# A nanobody against a proline loop of ZapA

A proline sits in a short, glycine-flanked loop between two helices of the target, the cell division protein ZapA from Acetobacteraceae. Its ring offers a small nonpolar surface to the binder, a 116-residue nanobody. Nothing here comes from experiment: all structures and effects on binding are computed predictions.

Target sequence: MAQIMLRINGYAYTIGCRDGEERHLELMGAEVNRYVERIRASAGPSGEARMLVMASLIMADEMAELRAKLGSITADGKPDDRLDNQLNRMADRAEEIADSLERPAHLREQDA

Starting nanobody: EVQLVESGGGQVETGGSLRLSCQASGSTGKINQMAWFRQRPGKEREFVATINWDDGSTTYGSSVKGRFTISRDNAKSTVYLQMNSLKPEDTAVYYCYAITDGGESWGQGTQVTVSS

Computed backbone of the complex, before any changes:
């Protein structure tokens, strides 16, 4: 069990993670900061909670677009139950990963 | 709690310049970010410029980029907005904004009027 400190929108967060996941979380924190910078560039700075909500909404919107693109990748327009099952499995996996990162890493309450 | 006091507003002709100042006072810990927003008549408040207090990096709204410059004086806890090449569209109430360890704070606003 390891700990890492992320700095997002100028706020420091201590987050627990599995040994060996530190670099991945650093990269994900940098990704979140890119969304924060986009919001700051267009709408200016906001408080901690509002900025994170806006960044989360943008990320959720992009994830919905990616899921739609995955669902539309059917070879030569052939709907296939096997492909539908695979896409559902991929979507379930993405949700598991997001829950693992967001739930344990939820900000002020996750200081492990 | 941080208190923000703006100054430097006024009336100026198109093409002119003004410099706004905003001094932060009070005891809330570290300043993280300071910014300027404005509200034009009949419009929603919009972002103008911001400066990160740690590294000095700046970001500008697209309508003012290249004409306005945000800067700071750490010793005085003061942020400035140099406004050049002013246009009638820049007429607004300009608000100072700060994010500190104690939260967000807004100034009372200073009027800028650009006449043709």
């Amino acid at each position: 069990m390891a700990q890492i400190m992320l700095r997002i929108n100028g706020y420091a967060y201590t987050i627990g993670c599995r040994d060996g996941e530190e670099r991945h979380l650093e990269l994900m924190g940098a990704e979140v900061n890119r969304y924060v910078e986009r919001i700051r560039a267009s709408a200016g700075p906001s408080g901690e909670a509002r900025m994170l909500v806006m960044a989360s909404l943008i990320m959720a919107d992009e994830m919905a677009e990616l899921r739609a693109k995955l669902g539309s990748i059917t070879a030569d327009g052939k709907p296939d139950d096997r492909l539908d099952n695979q896409l559902n499995r991929m979507a379930d996996r993405a949700e598991e990963i997001a829950d693992s990162l967001e739930r344990p890493a939820h900000l002020r309450e996750q200081d492990a | 709690e941080v208190q923000l006091v703006e100054s430097g507003g006024g009336q100026v002709e198109t093409g002119g310049s003004l410099r706004l100042s905003c001094q932060a006072s009070g005891s809330t810990g570290k300043i993280n970010q300071m910014a300027w927003f404005r509200q034009r008549p009949g419009k929603e408040r919009e972002f103008v410029a911001t400066i990160n207090w740690d590294d000095g990096s700046t970001t500008y709204g697209s309508s003012v980029k290249g004409r306005f410059t945000i800067s700071r004086d750490n010793a005085k806890s003061t942020v400035y907005l140099q406004m050049n090449s002013l246009k009638p569209e820049d007429t607004a109430v300009y608000y100072c904004y700060a994010i500190t360890d104690g939260g967000e704070s807004w100034g009372q606003g200073t009027q800028v009027t650009v006449s043709s």

Numbering runs sequentially along each chain, not by an antibody scheme. Every substitution is made in the nanobody, on the best design so far.

At the start, the target's Pro45 is surrounded by the binder's Gln33 and Ala35 (CDR1), Phe37 and Phe47 (framework), Thr50 (CDR2) and Tyr97 (CDR3). The binder also reaches target Arg40 and Ala41 on the preceding helix, and the backbone of target Gly47.

## Around the proline loop

Q: What does glutamate in place of Tyr97 do?

A: It gives a poorer predicted binder. Tyr97 lies against target Pro45 and Ser46 and hydrogen-bonds to the Gly47 backbone. With glutamate, no reliable binding arrangement emerges, perhaps because a charged chain cannot replace a broad ring against proline.

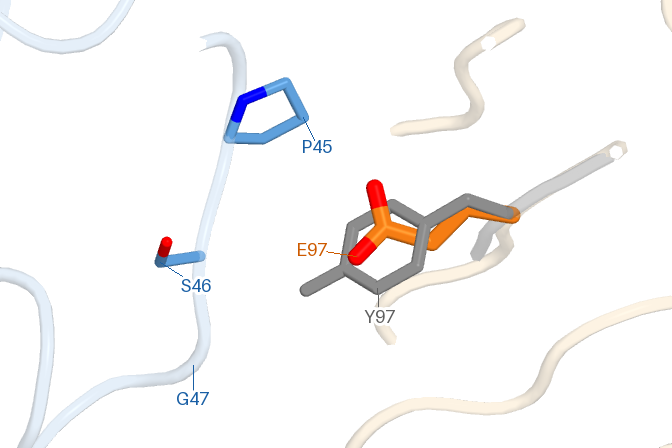
Glutamate in place of Tyr97, overlaid on the earlier pose near Pro45, Ser46 and Gly47, with the old side chain gray, the new one orange and target residues blue. Each close-up shows one of several predicted models, with close polar atoms joined by dashes; some don't hold up in repeat predictions, and the text doesn't count them.

Q: How about alanine in place of Thr50, with tyrosine in place of Ile99 in CDR3?

A: The pair makes a poorer predicted binder. Thr50 rests on target Arg40 and Pro45, while Ile99 only grazes target Tyr11, Pro45 and Ser46. The variant's placement is uncertain; alanine may leave a gap, or tyrosine may crowd the loop.

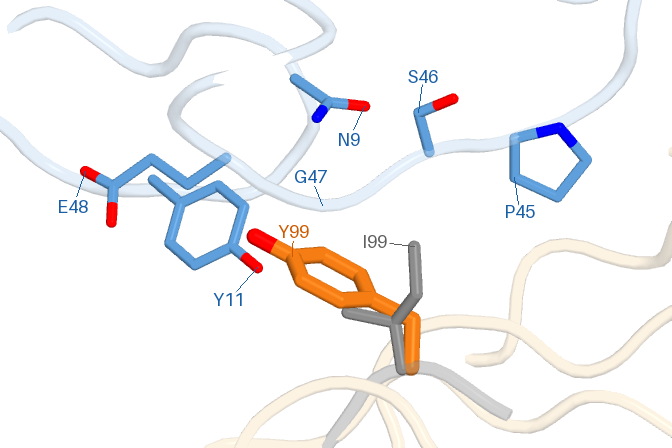
Tyrosine in place of Ile99, overlaid near target Tyr11, Pro45 and Ser46.

Q: And arginine in place of Tyr97?

A: This too is a poorer predicted binder. The complex cannot be modelled with confidence once the ring on target Pro45 and Ser46 is gone. Since both charges fare badly, the sign of the charge is probably not the issue.

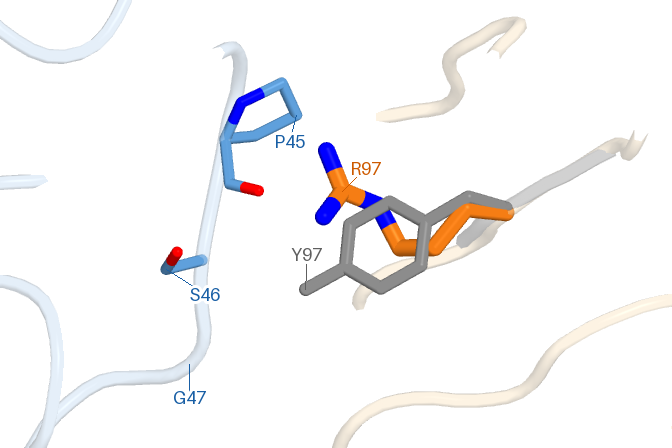
Arginine in place of Tyr97, overlaid near target Pro45, Ser46 and Gly47.

Q: What follows from phenylalanine in place of Thr50 and threonine in place of Glu104 in CDR3?

A: A poorer predicted binder results, with no dependable pose. Phenylalanine may be too bulky beside target Arg40 and Pro45, and threonine may be too short to copy Glu104's hydrogen bond to the target's Gly47 backbone.

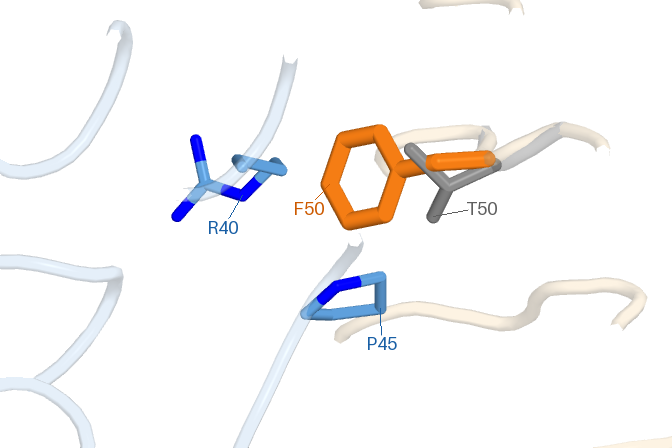
Phenylalanine in place of Thr50, overlaid near target Arg40 and Pro45.

Q: What about serine in place of Ala35 and aspartate in place of Tyr97?

A: The variant is a poorer predicted binder. Both original residues touch target Pro45, and the new pair yields no trustworthy complex. Extra polarity around a nonpolar ring is a plausible cause, though the two effects cannot be separated.

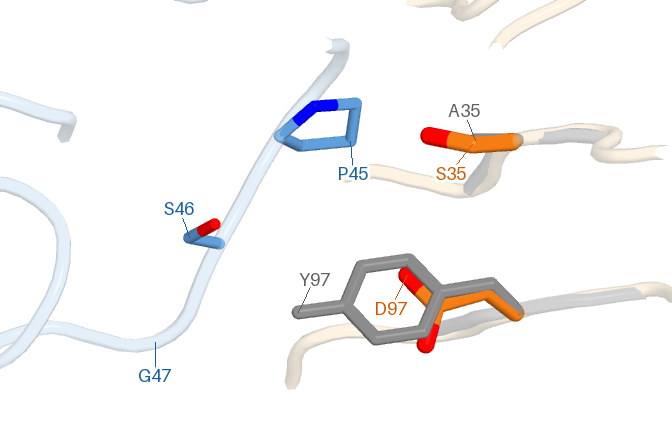
Aspartate in place of Tyr97 and serine in place of Ala35, overlaid near target Pro45, Ser46 and Gly47.

Q: How does the design fare with tyrosine in place of Thr59 in CDR2 and phenylalanine in place of Tyr97?

A: It is a poorer predicted binder, and its docking is unresolved. Phenylalanine keeps the ring but lacks the hydroxyl for bonding to target Gly47. Tyrosine adds bulk where Thr59 meets target Ala41. Either could be responsible.

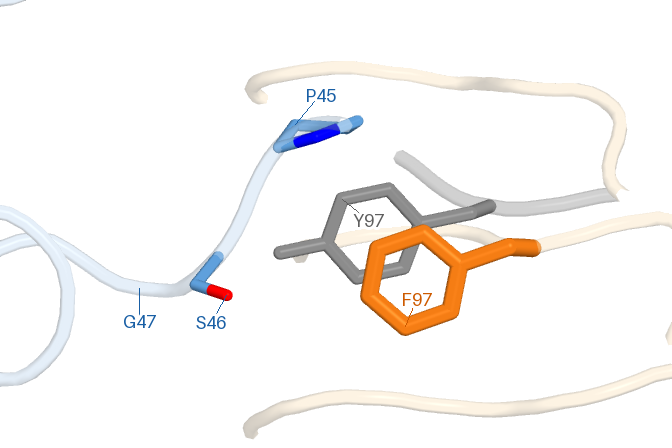
Phenylalanine in place of Tyr97, near target Pro45, Ser46 and Gly47.

Q: What happens with glutamate in place of Gln33 and phenylalanine in place of Ala35?

A: Together they make a poorer predicted binder. Both positions border target Pro45, and the variant finds no convincing fit. A new charge and a much larger side chain may be more than this cradle can hold.

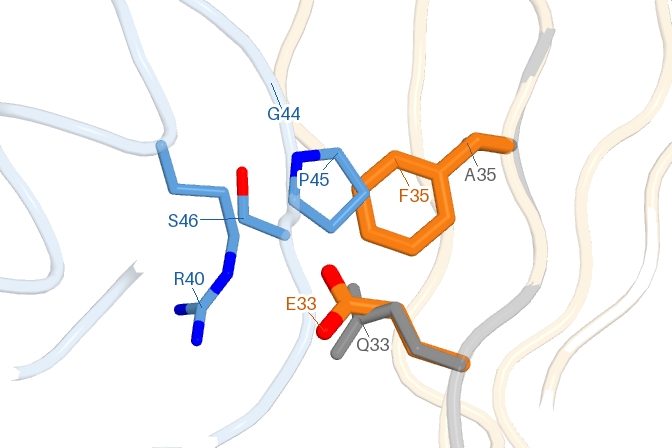
Glutamate in place of Gln33 and phenylalanine in place of Ala35, overlaid near target Arg40, Gly44 and Pro45.

Q: And glutamine in place of Glu104?

A: The outcome is a poorer predicted binder, with no settled pose. Glu104 accepts a hydrogen bond from the target's Gly47 backbone. Glutamine is similar in size but neutral, which suggests that a carboxylate suits this backbone better than an amide.

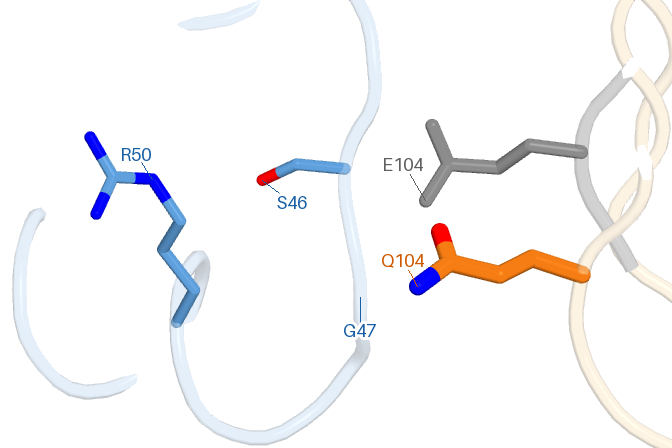
Glutamine in place of Glu104, near target Ser46, Gly47 and Arg50.

## The helix face and the neighboring strand

Q: What does valine in place of Thr50 do?

A: It makes a better predicted binder and becomes the best design so far. Valine rests on target Arg40 and Pro45 as threonine does. It keeps the branched shape but trades a hydroxyl for a methyl, which probably suits the proline ring and arginine's hydrocarbon stem. Elsewhere, binder Asn52 gains a hydrogen bond to Arg40, while Gln33 leaves Pro45 and Tyr97 loses its bond to Gly47.

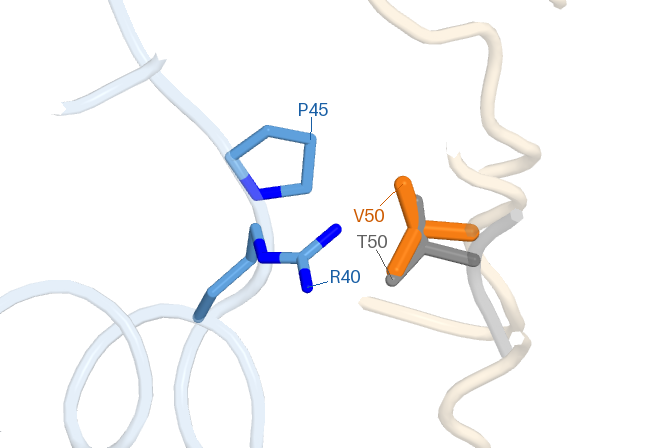
Valine in place of Thr50, near target Arg40 and Pro45.

Q: With Val50 kept, what about glutamate in place of Ile99?

A: This is a poorer predicted binder. Ile99 now leans on Tyr11 of the target's strand; glutamate keeps that contact and adds a hydrogen bond to it, while binder Asn32 loses touch with target Gly10. In this setting, the new bond may not repay the cost of partly burying a charge.

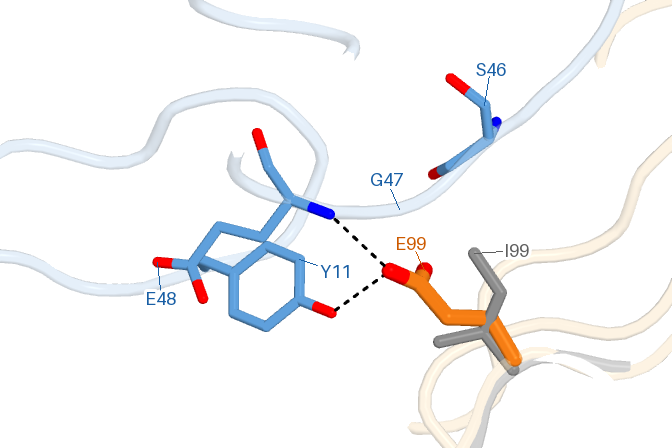
Glutamate in place of Ile99, with the old binder overlaid on the new pose, near target Tyr11, Ser46 and Gly47.

Q: How about leucine in place of Asn52 in CDR2, with glutamate in place of Asp101 in CDR3?

A: The result is a better predicted binder, and both substitutions carry forward. Leucine exchanges asparagine's hydrogen bond to target Arg40 for packing against it. Binder Ile99 settles onto target Ser46, and Asn32 stops packing on target Gly10. Position 101 has no lasting target contact before or after, so leucine is the likelier contributor, although it is not tested alone.

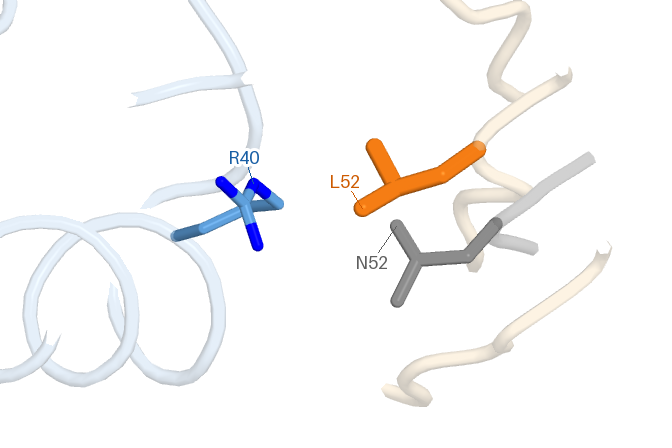
Leucine in place of Asn52, near target Arg40.

## Where the CDRs meet the loop and helix

Q: What comes of isoleucine in place of Tyr97 and aspartate in place of Ile99?

A: They produce a far poorer predicted binder that cannot be placed reliably. Tyr97 covers target Pro45 and Ser46, and Ile99 also touches Ser46, so both supports for this stretch of the loop change at once.

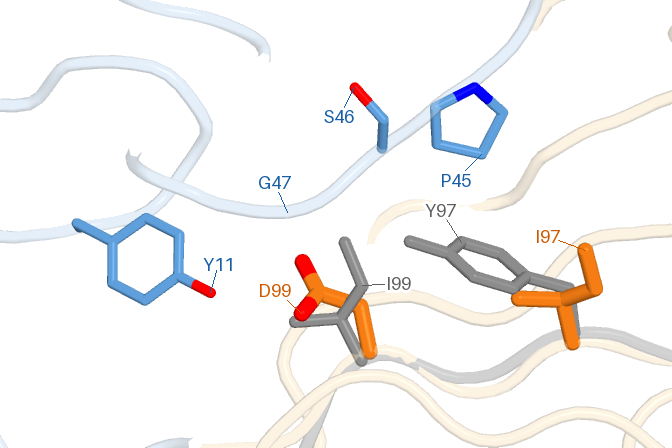
Aspartate in place of Ile99 and isoleucine in place of Tyr97, overlaid near target Tyr11, Pro45 and Ser46.

Q: And glutamine in place of Tyr97?

A: This single substitution gives a far poorer predicted binder, with no credible pose. Glutamine is uncharged and can hydrogen-bond, so the likely loss is tyrosine's broad surface against target Pro45 and Ser46.

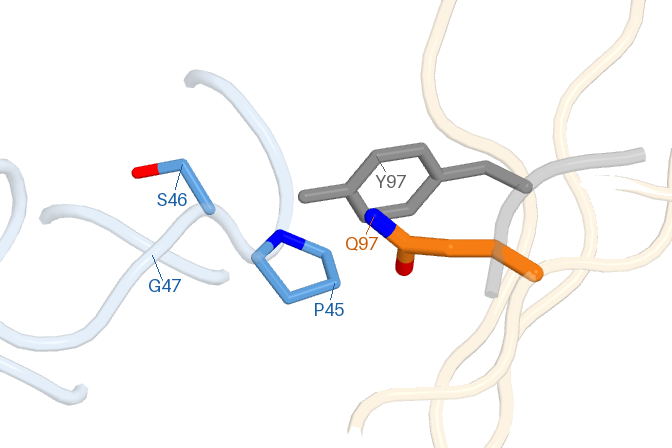
Glutamine in place of Tyr97, near target Pro45, Ser46 and Gly47.

Q: What about leucine in place of Val50?

A: Leucine makes a poorer predicted binder. It still meets target Arg40 and Pro45, so the contacts do not explain the difference. The space may simply fit valine's compact shape best.

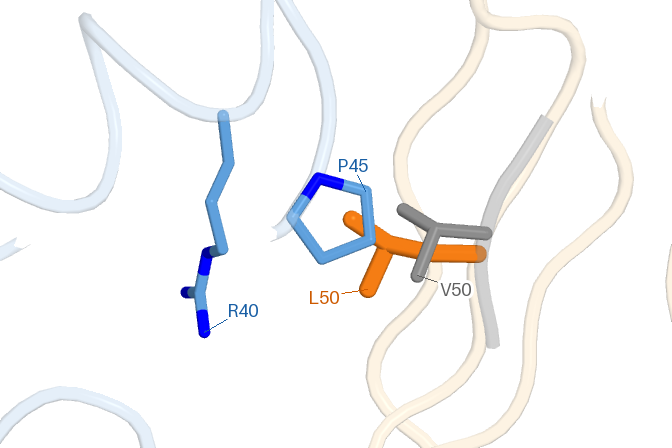
Leucine in place of Val50, near target Arg40 and Pro45.

Q: What happens with aspartate in place of Gly102 and serine in place of Glu104, both in CDR3?

A: The design is a poorer predicted binder. Position 102 holds no stable target contact either way. Serine gives up Glu104's packing and backbone hydrogen bond at target Gly47, probably for lack of reach, and binder Gln33 loses a hydrogen bond it has by now formed to target Asn9.

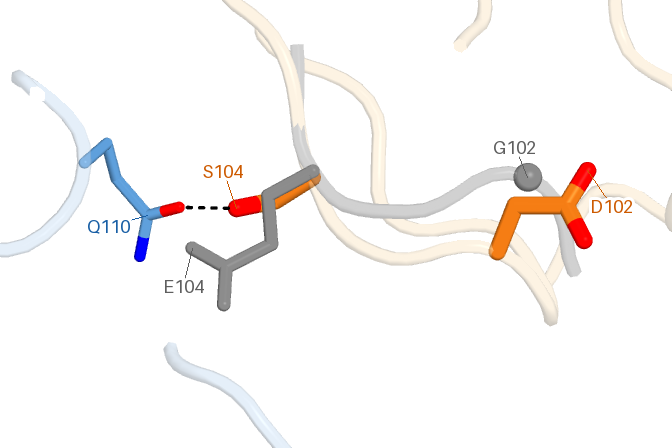
Serine in place of Glu104 and aspartate in place of Gly102, with the old binder overlaid and target Gln110 drawn.

Q: How do serine in place of Gln33 and phenylalanine in place of Tyr97 fare?

A: A far poorer predicted binder emerges, and its pose shifts. Serine loses the bond to target Asn9 and only brushes Pro45. Phenylalanine stays on Pro45 but leaves Ser46, and binder Phe37 comes off target Gly44. Neither substitution can be blamed alone.

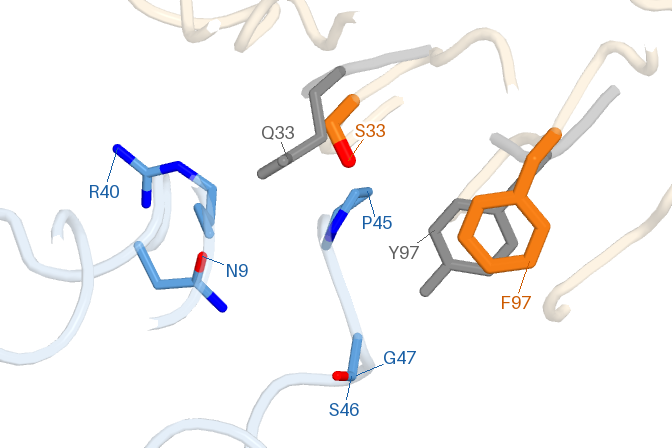
Phenylalanine in place of Tyr97 and serine in place of Gln33, near target Asn9, Pro45 and Ser46.

## The rim of the interface

Q: What does threonine in place of Gly102 do?

A: It is about as good a predicted binder, and is not kept. Neither residue engages the target steadily. Other changes may cancel out: binder Asn32 gains packing on target Gly10, Ile99 moves from target Ser46 to Tyr11, and Phe47 leaves target Ala41.

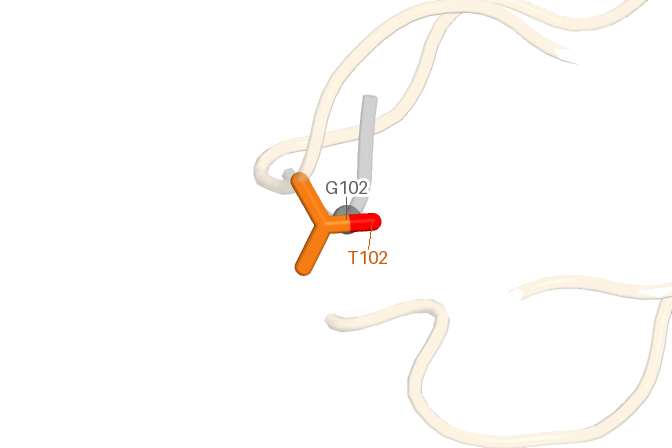
Threonine in place of Gly102, with the old binder overlaid and no target residue near enough to draw.

Q: What about valine in place of Leu52 and aspartate in place of Glu104?

A: These make a poorer predicted binder. Both side chains are shorter and seem to lack reach: valine hardly meets target Arg40, and aspartate only skims target Gly47, without the hydrogen bond. Binder Asn32 also loses its bond to the target's Gly10 backbone, Phe47 leaves Ala41, and Ile99 moves from Ser46 to Tyr11.

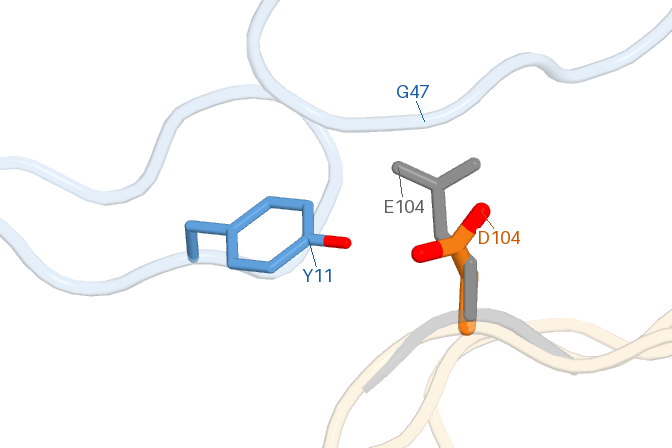
Aspartate in place of Glu104, with the old binder overlaid, near target Tyr11 and Gly47.

Q: What follows from tyrosine in place of Asn32 in CDR1 and glutamate in place of Ile99?

A: The pair gives a far better predicted binder and is kept. Tyr32 trades asparagine's bond to the target's Gly10 backbone for packing on Tyr11. Glu99 gives up isoleucine's contact with target Ser46, lies against Gly47, and hydrogen-bonds to both Tyr11 and the Gly47 backbone, a bond that Glu104 now loses.

Glutamate at 99 scored poorly earlier, without that backbone bond. Tyr32 may help position it, but Leu52 and Glu101 have also arrived since, and Tyr32 is never tested alone.

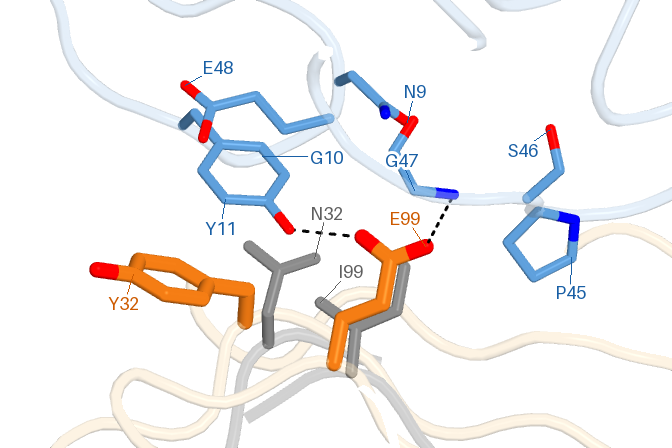
Glutamate in place of Ile99 and tyrosine in place of Asn32, near target Gly10, Tyr11, Ser46 and Gly47.

## What this target wants

The best design overall carries Tyr32, Val50, Leu52, Glu99 and Glu101. It is a far better predicted binder than the start, with a confidently modelled interface.

Final nanobody: EVQLVESGGGQVETGGSLRLSCQASGSTGKIYQMAWFRQRPGKEREFVAVILWDDGSTTYGSSVKGRFTISRDNAKSTVYLQMNSLKPEDTAVYYCYAETEGGESWGQGTQVTVSS

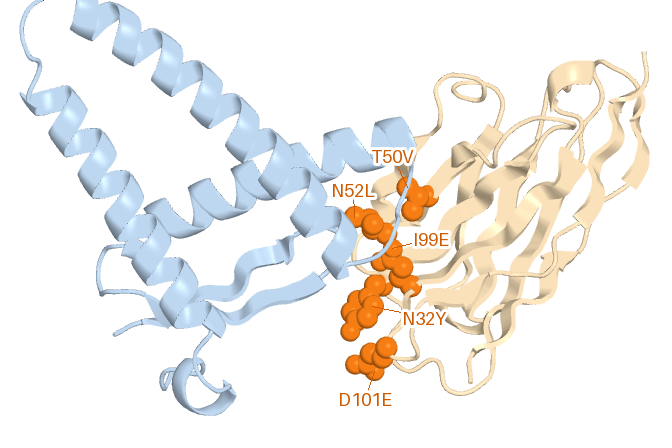
The final complex, with the target pale blue, the binder pale orange and side chains that differ from the start as orange spheres.

The predictions favor a snug, mostly nonpolar cradle for target Pro45, built from binder Ala35, Phe37, Phe47, Val50 and Tyr97. Along the helix, they favor compact valine at 50 and longer leucine at 52 against target Arg40, with Thr59 on Ala41.

Around that cradle, they favor well-placed polar groups. Target Gly47's backbone suits a glutamate, first from binder position 104 and finally from 99, and bonds to Tyr97 again in the final model. On the target's strand side, Tyr11 takes Tyr32's ring and Glu99's hydrogen bond, Asn9 bonds to Gln33, and Arg7 forms a salt bridge with binder Asp54, a position never varied.

The predictions argue against replacing Tyr97, enlarging Val50, or shortening or neutralizing Glu104 while it holds Gly47. They support glutamate at 99 only in company, where it reaches both Tyr11 and the loop's backbone.